A methionine, flanked in its helix by isoleucines and a leucine, marked the binding site on the target, a histidine kinase/HSP90-like ATPase domain-containing protein from Finegoldia. The binder was a nanobody.

Target sequence: MEEFRLSFQNEKENVSLIRLSASFIAMKCGFSVDDIEDIKLCASECLNLQRNRSKIIDCTMTIDDESLTLIFKLDGFNPRENNEKDKISEMIIQSLMDEYEINGSEIKVIKNRK

Starting nanobody: QVQLVESGGGLVQPGGSLRLSCAASGFTLSDAITTWVRQAPGKGPEWIAVIQPSGGTARTDSTKGRFTISRDNAKNTLYLQMTSLKPEDTALYYCAKIDIDPNNDHKIYRGPGTQVTVSS

Residues are numbered sequentially along each chain, not by an antibody scheme. Every structure and binding outcome here came from computation, not measurement.

At the start, the binder's Trp47 and Val50 lay against that methionine, target Met91. CDR2 also covered target Gln94, Ser95 and Leu96, while CDR3 reached target residues including Lys12, Glu45 and Asn48.

## Step 1: Q52M and S54Y

The model said that Q52M and S54Y, both in CDR2, together weakened the interface. Met52 reached target Ile92 but gave up glutamine's hydrogen bond to Ser95, and Tyr54 only grazed target Asp38, to which serine had hydrogen-bonded. Neither edit could be blamed alone, and both were dropped.

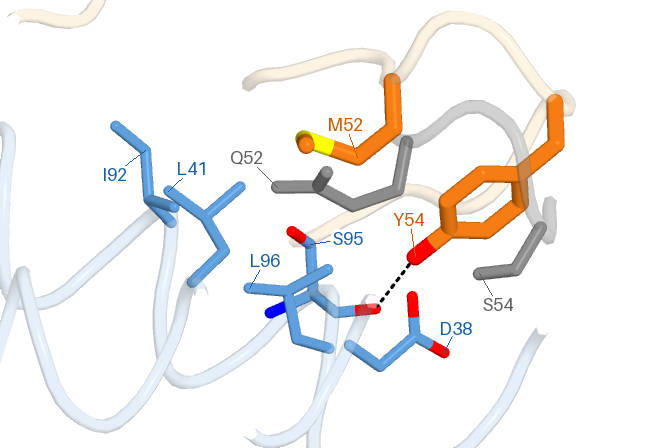
Q52M and S54Y near target Asp38, Ile92 and Ser95, with old side chains gray, new ones orange and target residues blue. Only one of the repeated predictions is pictured each time, with dashes for its possible hydrogen bonds; the text counts only contacts that most of the models share.

## Step 2: N104P

Compared with the starting design, the binder carrying N104P showed about the same predicted affinity. In CDR3, Asn104 had rested against target Asn48. Proline hydrogen-bonded to that residue through its backbone and touched target Lys12, apparently an even trade. It was not kept.

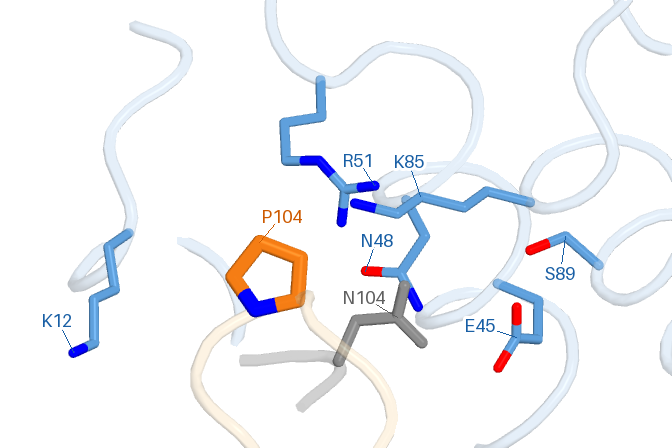
N104P near target Lys12 and Asn48.

## Step 3: N104R

With N104R installed, the nanobody was predicted to be a roughly equivalent binder. Arginine lay against target Asn48 as asparagine had, and its charge found no partner. Asn104 stayed.

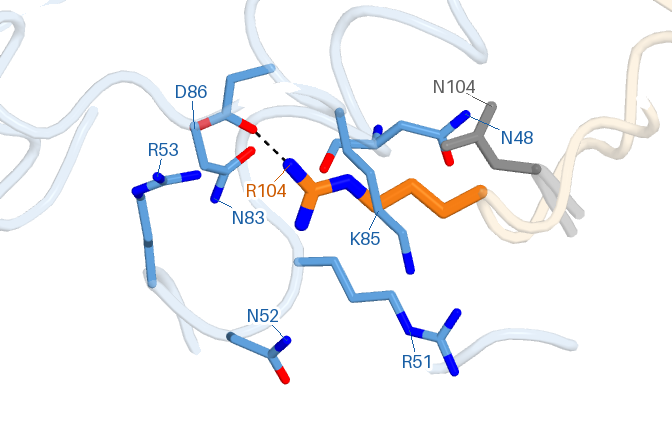
N104R near target Asn48, Arg51 and Asp86.

## Step 4: Q52V

When it came to Q52V, predicted binding got much better. Valine lost the hydrogen bond to target Ser95 but still packed against Ser95 and Leu96, and the binder's Ile33 and Val50 gained contact with target Ile92. A short, branched side chain probably let the neighboring hydrophobic surfaces settle together. This became the best design so far.

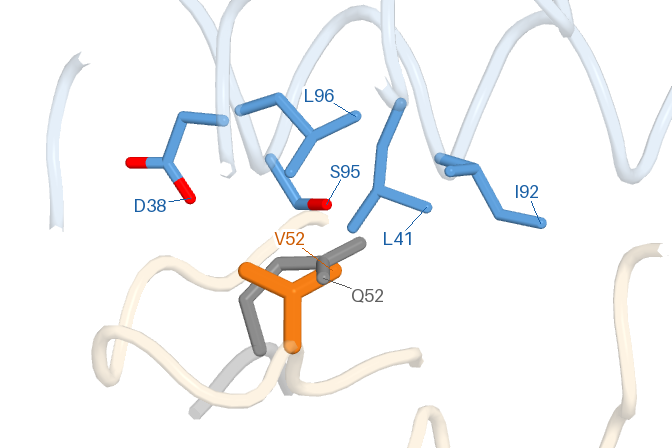
Q52V near target Ile92, Ser95 and Leu96.

## Step 5: A58S

According to the model, A58S in CDR2 strengthened the interface. Serine kept alanine's packing against target Gln94 and Ser95, and added hydrogen bonds to Ser95 and to the backbone of target Met91. Its hydroxyl seemed to satisfy polar groups on the helix while adding little bulk. The edit was carried forward with Q52V.

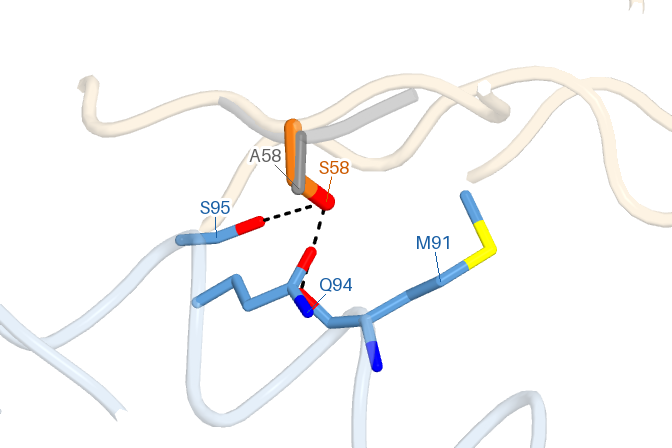
A58S near target Met91, Gln94 and Ser95.

## Step 6: S58A and N104G

Against the best design so far, the binder carrying S58A and N104G showed little change in computed affinity. Ala58 lost serine's hydrogen bonds. Gly104 kept a backbone hydrogen bond to target Asn48 but lost its packing there and the bond to target Lys85. Binder Asp105 gained a salt bridge with target Lys12, which may have offset the losses. Neither edit was kept.

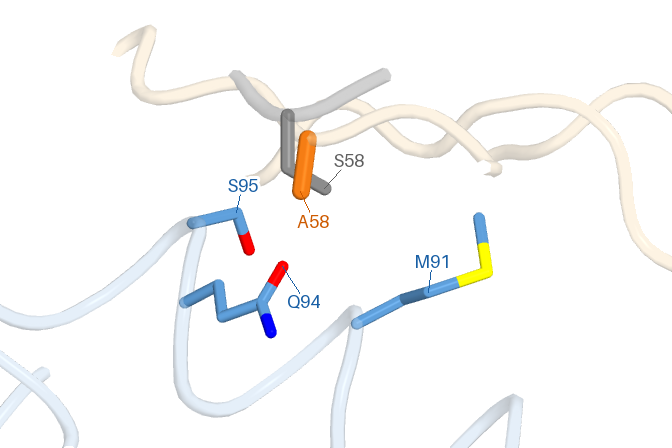
S58A near target Met91, Gln94 and Ser95.

## Step 7: I100L

With I100L in CDR3, the nanobody was expected to bind about equally well. Leucine retained isoleucine's contact with target Glu45 and also reached Leu41. The extra hydrophobic contact brought no evident benefit, and Ile100 stayed.

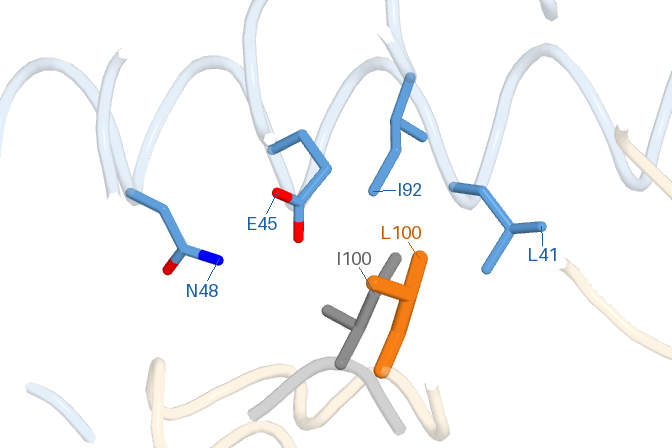
I100L near target Leu41 and Glu45.

## Step 8: H106K

As for H106K in CDR3, modelled binding stayed about where it was. Histidine's hydrogen bond to target Glu45 became a salt bridge, and lysine also met target Ile88, Ile92 and Ser89. The cost of desolvating and ordering a flexible, charged side chain may have cancelled these gains. His106 remained.

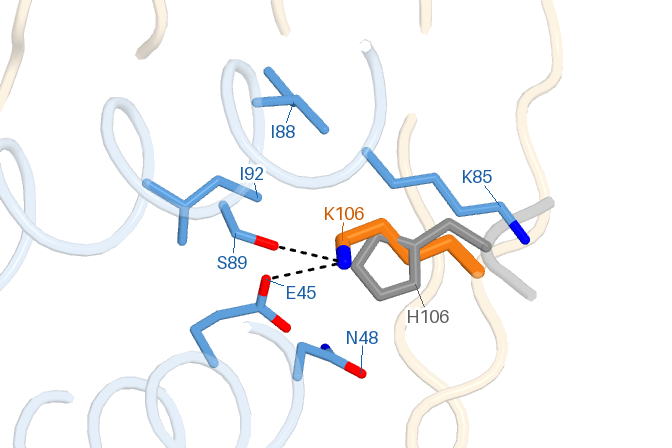
H106K near target Glu45, Ile88, Ser89 and Ile92.

## Step 9: I100V

The model said I100V left the interface about as strong. Valine touched target Leu41 instead of Glu45, and binder Ile33 also reached Leu41. Position 100 seemed indifferent among these branched hydrophobic residues, and isoleucine was retained.

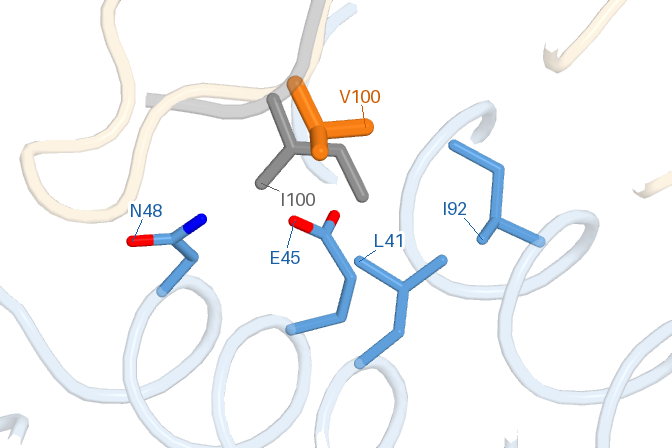
I100V near target Leu41 and Glu45.

## Step 10: T34S and P102D

Compared with the best design so far, the binder carrying T34S and P102D showed a gain in predicted affinity. Position 34, in CDR1, made no lasting target contact before or after. In CDR3, Pro102 had touched target Val15 and hydrogen-bonded through its backbone to Arg51, whereas Asp102 did neither.

Binder Asn104 now packed against target Val15 and Ser44 and hydrogen-bonded to the Ser44 backbone, although binder Ile98 and Ile100 lost contact with target Ile92 and Glu45, respectively. The loop may have settled more favorably, but neither edit could be credited alone. Both were carried forward.

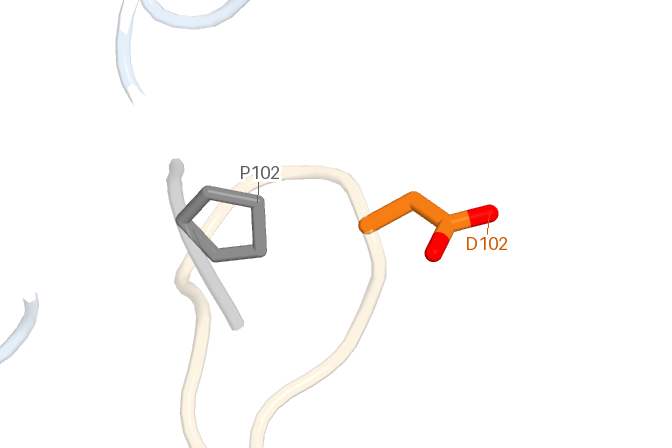
P102D, with the old binder laid onto the new pose and no target residue close enough to draw.

## Step 11: D105E

With D105E installed, the nanobody was predicted to be a comparable binder. In CDR3, Asp105 had formed salt bridges with target Lys12 and Arg51, while the longer glutamate paired only with Lys12. The Arg51 bridge thus appeared dispensable, though Asp105 stayed.

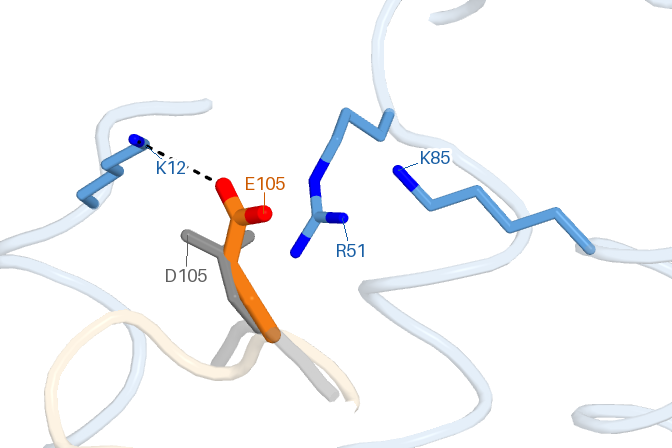
D105E near target Lys12 and Arg51.

## Step 12: I33Y

When it came to I33Y in CDR1, computed binding got worse. Tyrosine kept isoleucine's contact with target Ile92 and added Leu41, so the contacts alone did not explain the decline. The ring may have been too bulky for this hydrophobic patch, and the edit was dropped.

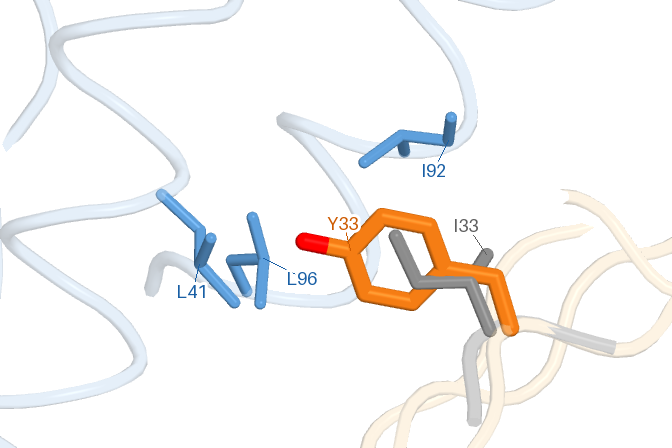
I33Y near target Leu41, Ile92 and Leu96.

## Step 13: R59Y

In the model, R59Y in CDR2 left the strength of the interface essentially intact. Arginine and tyrosine both merely brushed target Met91, suggesting a peripheral position. Binder Trp47 lost its packing against Met91 at no apparent cost. Arg59 was retained.

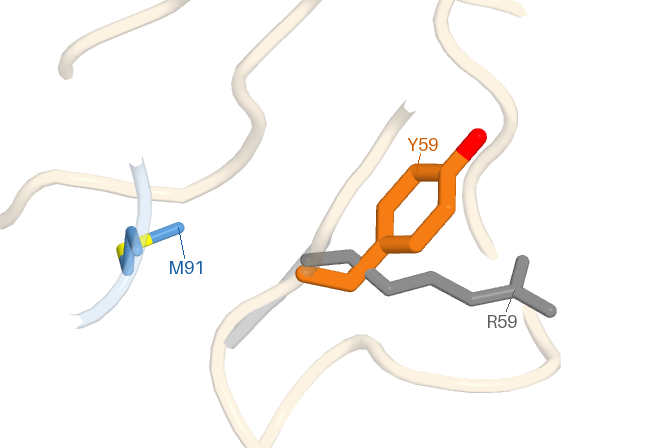
R59Y near target Met91.

## Step 14: G56N

Relative to the best design so far, the binder carrying G56N in CDR2 lost predicted affinity. Glycine had scarcely reached target Ser95, whereas asparagine hydrogen-bonded to its backbone. However, binder Trp47 and Ser54 lost their hydrogen bonds to target Glu84 and Asp38, and binder Ser58 lost contact with target Gln94. Accommodating a side chain probably shifted the loop, and Gly56 stayed.

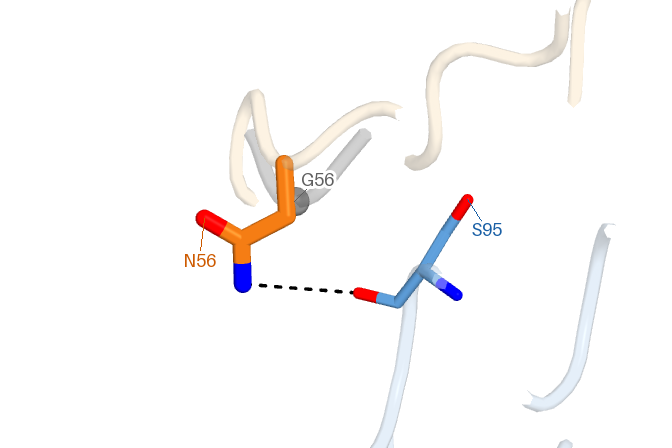
G56N near target Ser95.

## Step 15: S58M and N104V

With S58M and N104V installed, the nanobody was predicted to be a far inferior binder. Met58 still lay against target Met91, Gln94 and Ser95 but made none of serine's hydrogen bonds. Val104 kept only a backbone hydrogen bond to target Asn48, losing Val15, Ser44 and Arg51. New contacts elsewhere in CDR3 did not compensate. The loss of polar contacts was a plausible cause, though each edit's share was unknown. Both were dropped.

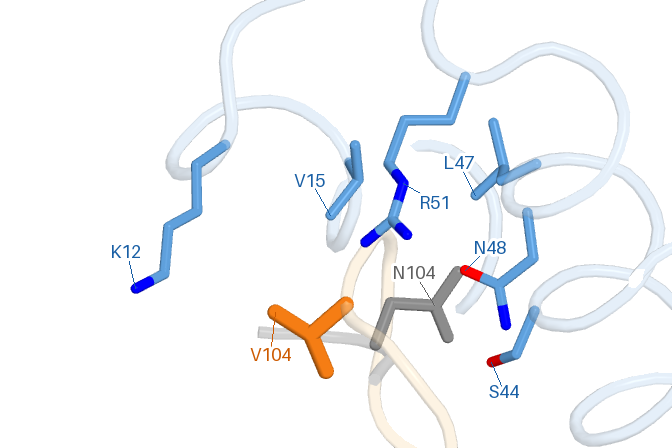
N104V near target Val15, Ser44, Asn48 and Arg51.

## Step 16: V52M

As for V52M, modelled binding got worse. Methionine added target Ile92 to valine's contacts with Ser95 and Leu96, but binder Val50 lost its hold on Ile92 and binder Ser58 its hydrogen bonds to Ser95. Like the original glutamine, the longer side chain probably kept its neighbors from seating well. Val52 remained.

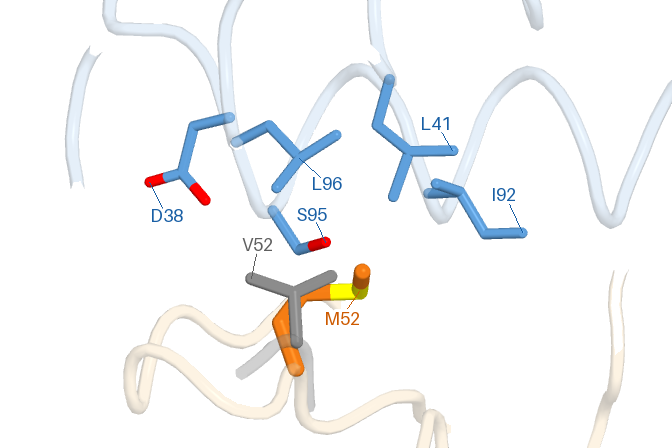
V52M near target Ile92, Ser95 and Leu96.

## Step 17: I33W

The model said I33W greatly weakened the interface. Isoleucine had rested on target Ile92, but with tryptophan the binder could not be placed reliably, so no new contacts could be read. Together with the tyrosine result, this suggested too little room for an aromatic ring. Ile33 was kept.

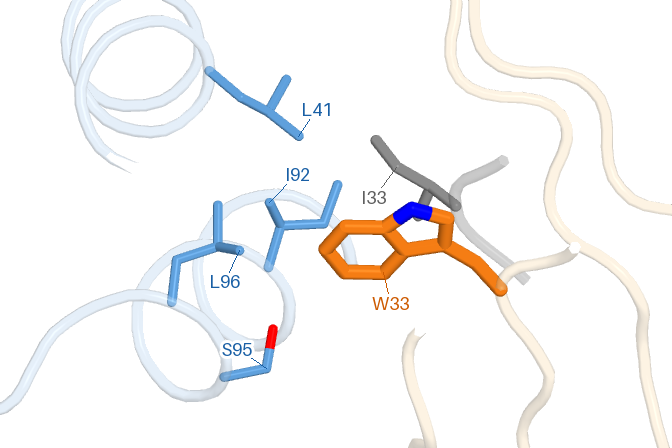
I33W near target Leu41, Ile92 and Leu96.

## The resulting design

The best design overall came from step 10. It carried T34S, Q52V, A58S and P102D, had a confidently modelled interface, and was predicted to bind far better than the start.

Final sequence: QVQLVESGGGLVQPGGSLRLSCAASGFTLSDAISTWVRQAPGKGPEWIAVIVPSGGTSRTDSTKGRFTISRDNAKNTLYLQMTSLKPEDTALYYCAKIDIDDNNDHKIYRGPGTQVTVSS

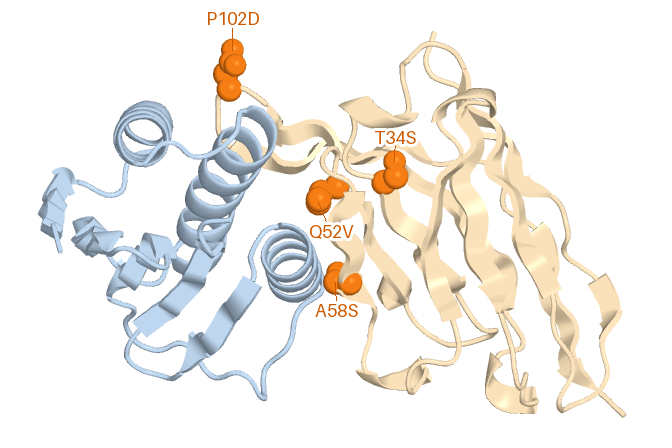
The whole final complex, with the target pale blue, the binder pale orange and the side chains that differ from the start as orange spheres.

## What the predictions favored

The predictions favored a compact hydrophobic face against target Ile88, Met91, Ile92 and Leu96, supplied by binder Ile33, Trp47, Val50, Val52 and Ile98. A short, branched side chain did best at 52, and isoleucine outdid aromatic rings at 33. Small residues suited the rest of this CDR2 surface: Ser58 hydrogen-bonded to target Met91 and Ser95, Ser54 to target Asp38, and glycine was preferred to asparagine at 56.

CDR3 was more tolerant. Its Asn104 engaged target Ser44, Asn48 and Arg51, although that position had accepted other residues earlier. Either acidic residue served at 105 opposite target Lys12, histidine or lysine at 106 opposite target Glu45, and isoleucine, leucine or valine at 100. Ser34 and Asp102 were favored as a pair.

The predictions argued against aromatic rings at 33, long side chains at 52, and hydrophobic replacements at 58 and 104 together. A larger residue often gained a contact of its own without improving the design, so what its neighbors kept appeared to matter just as much.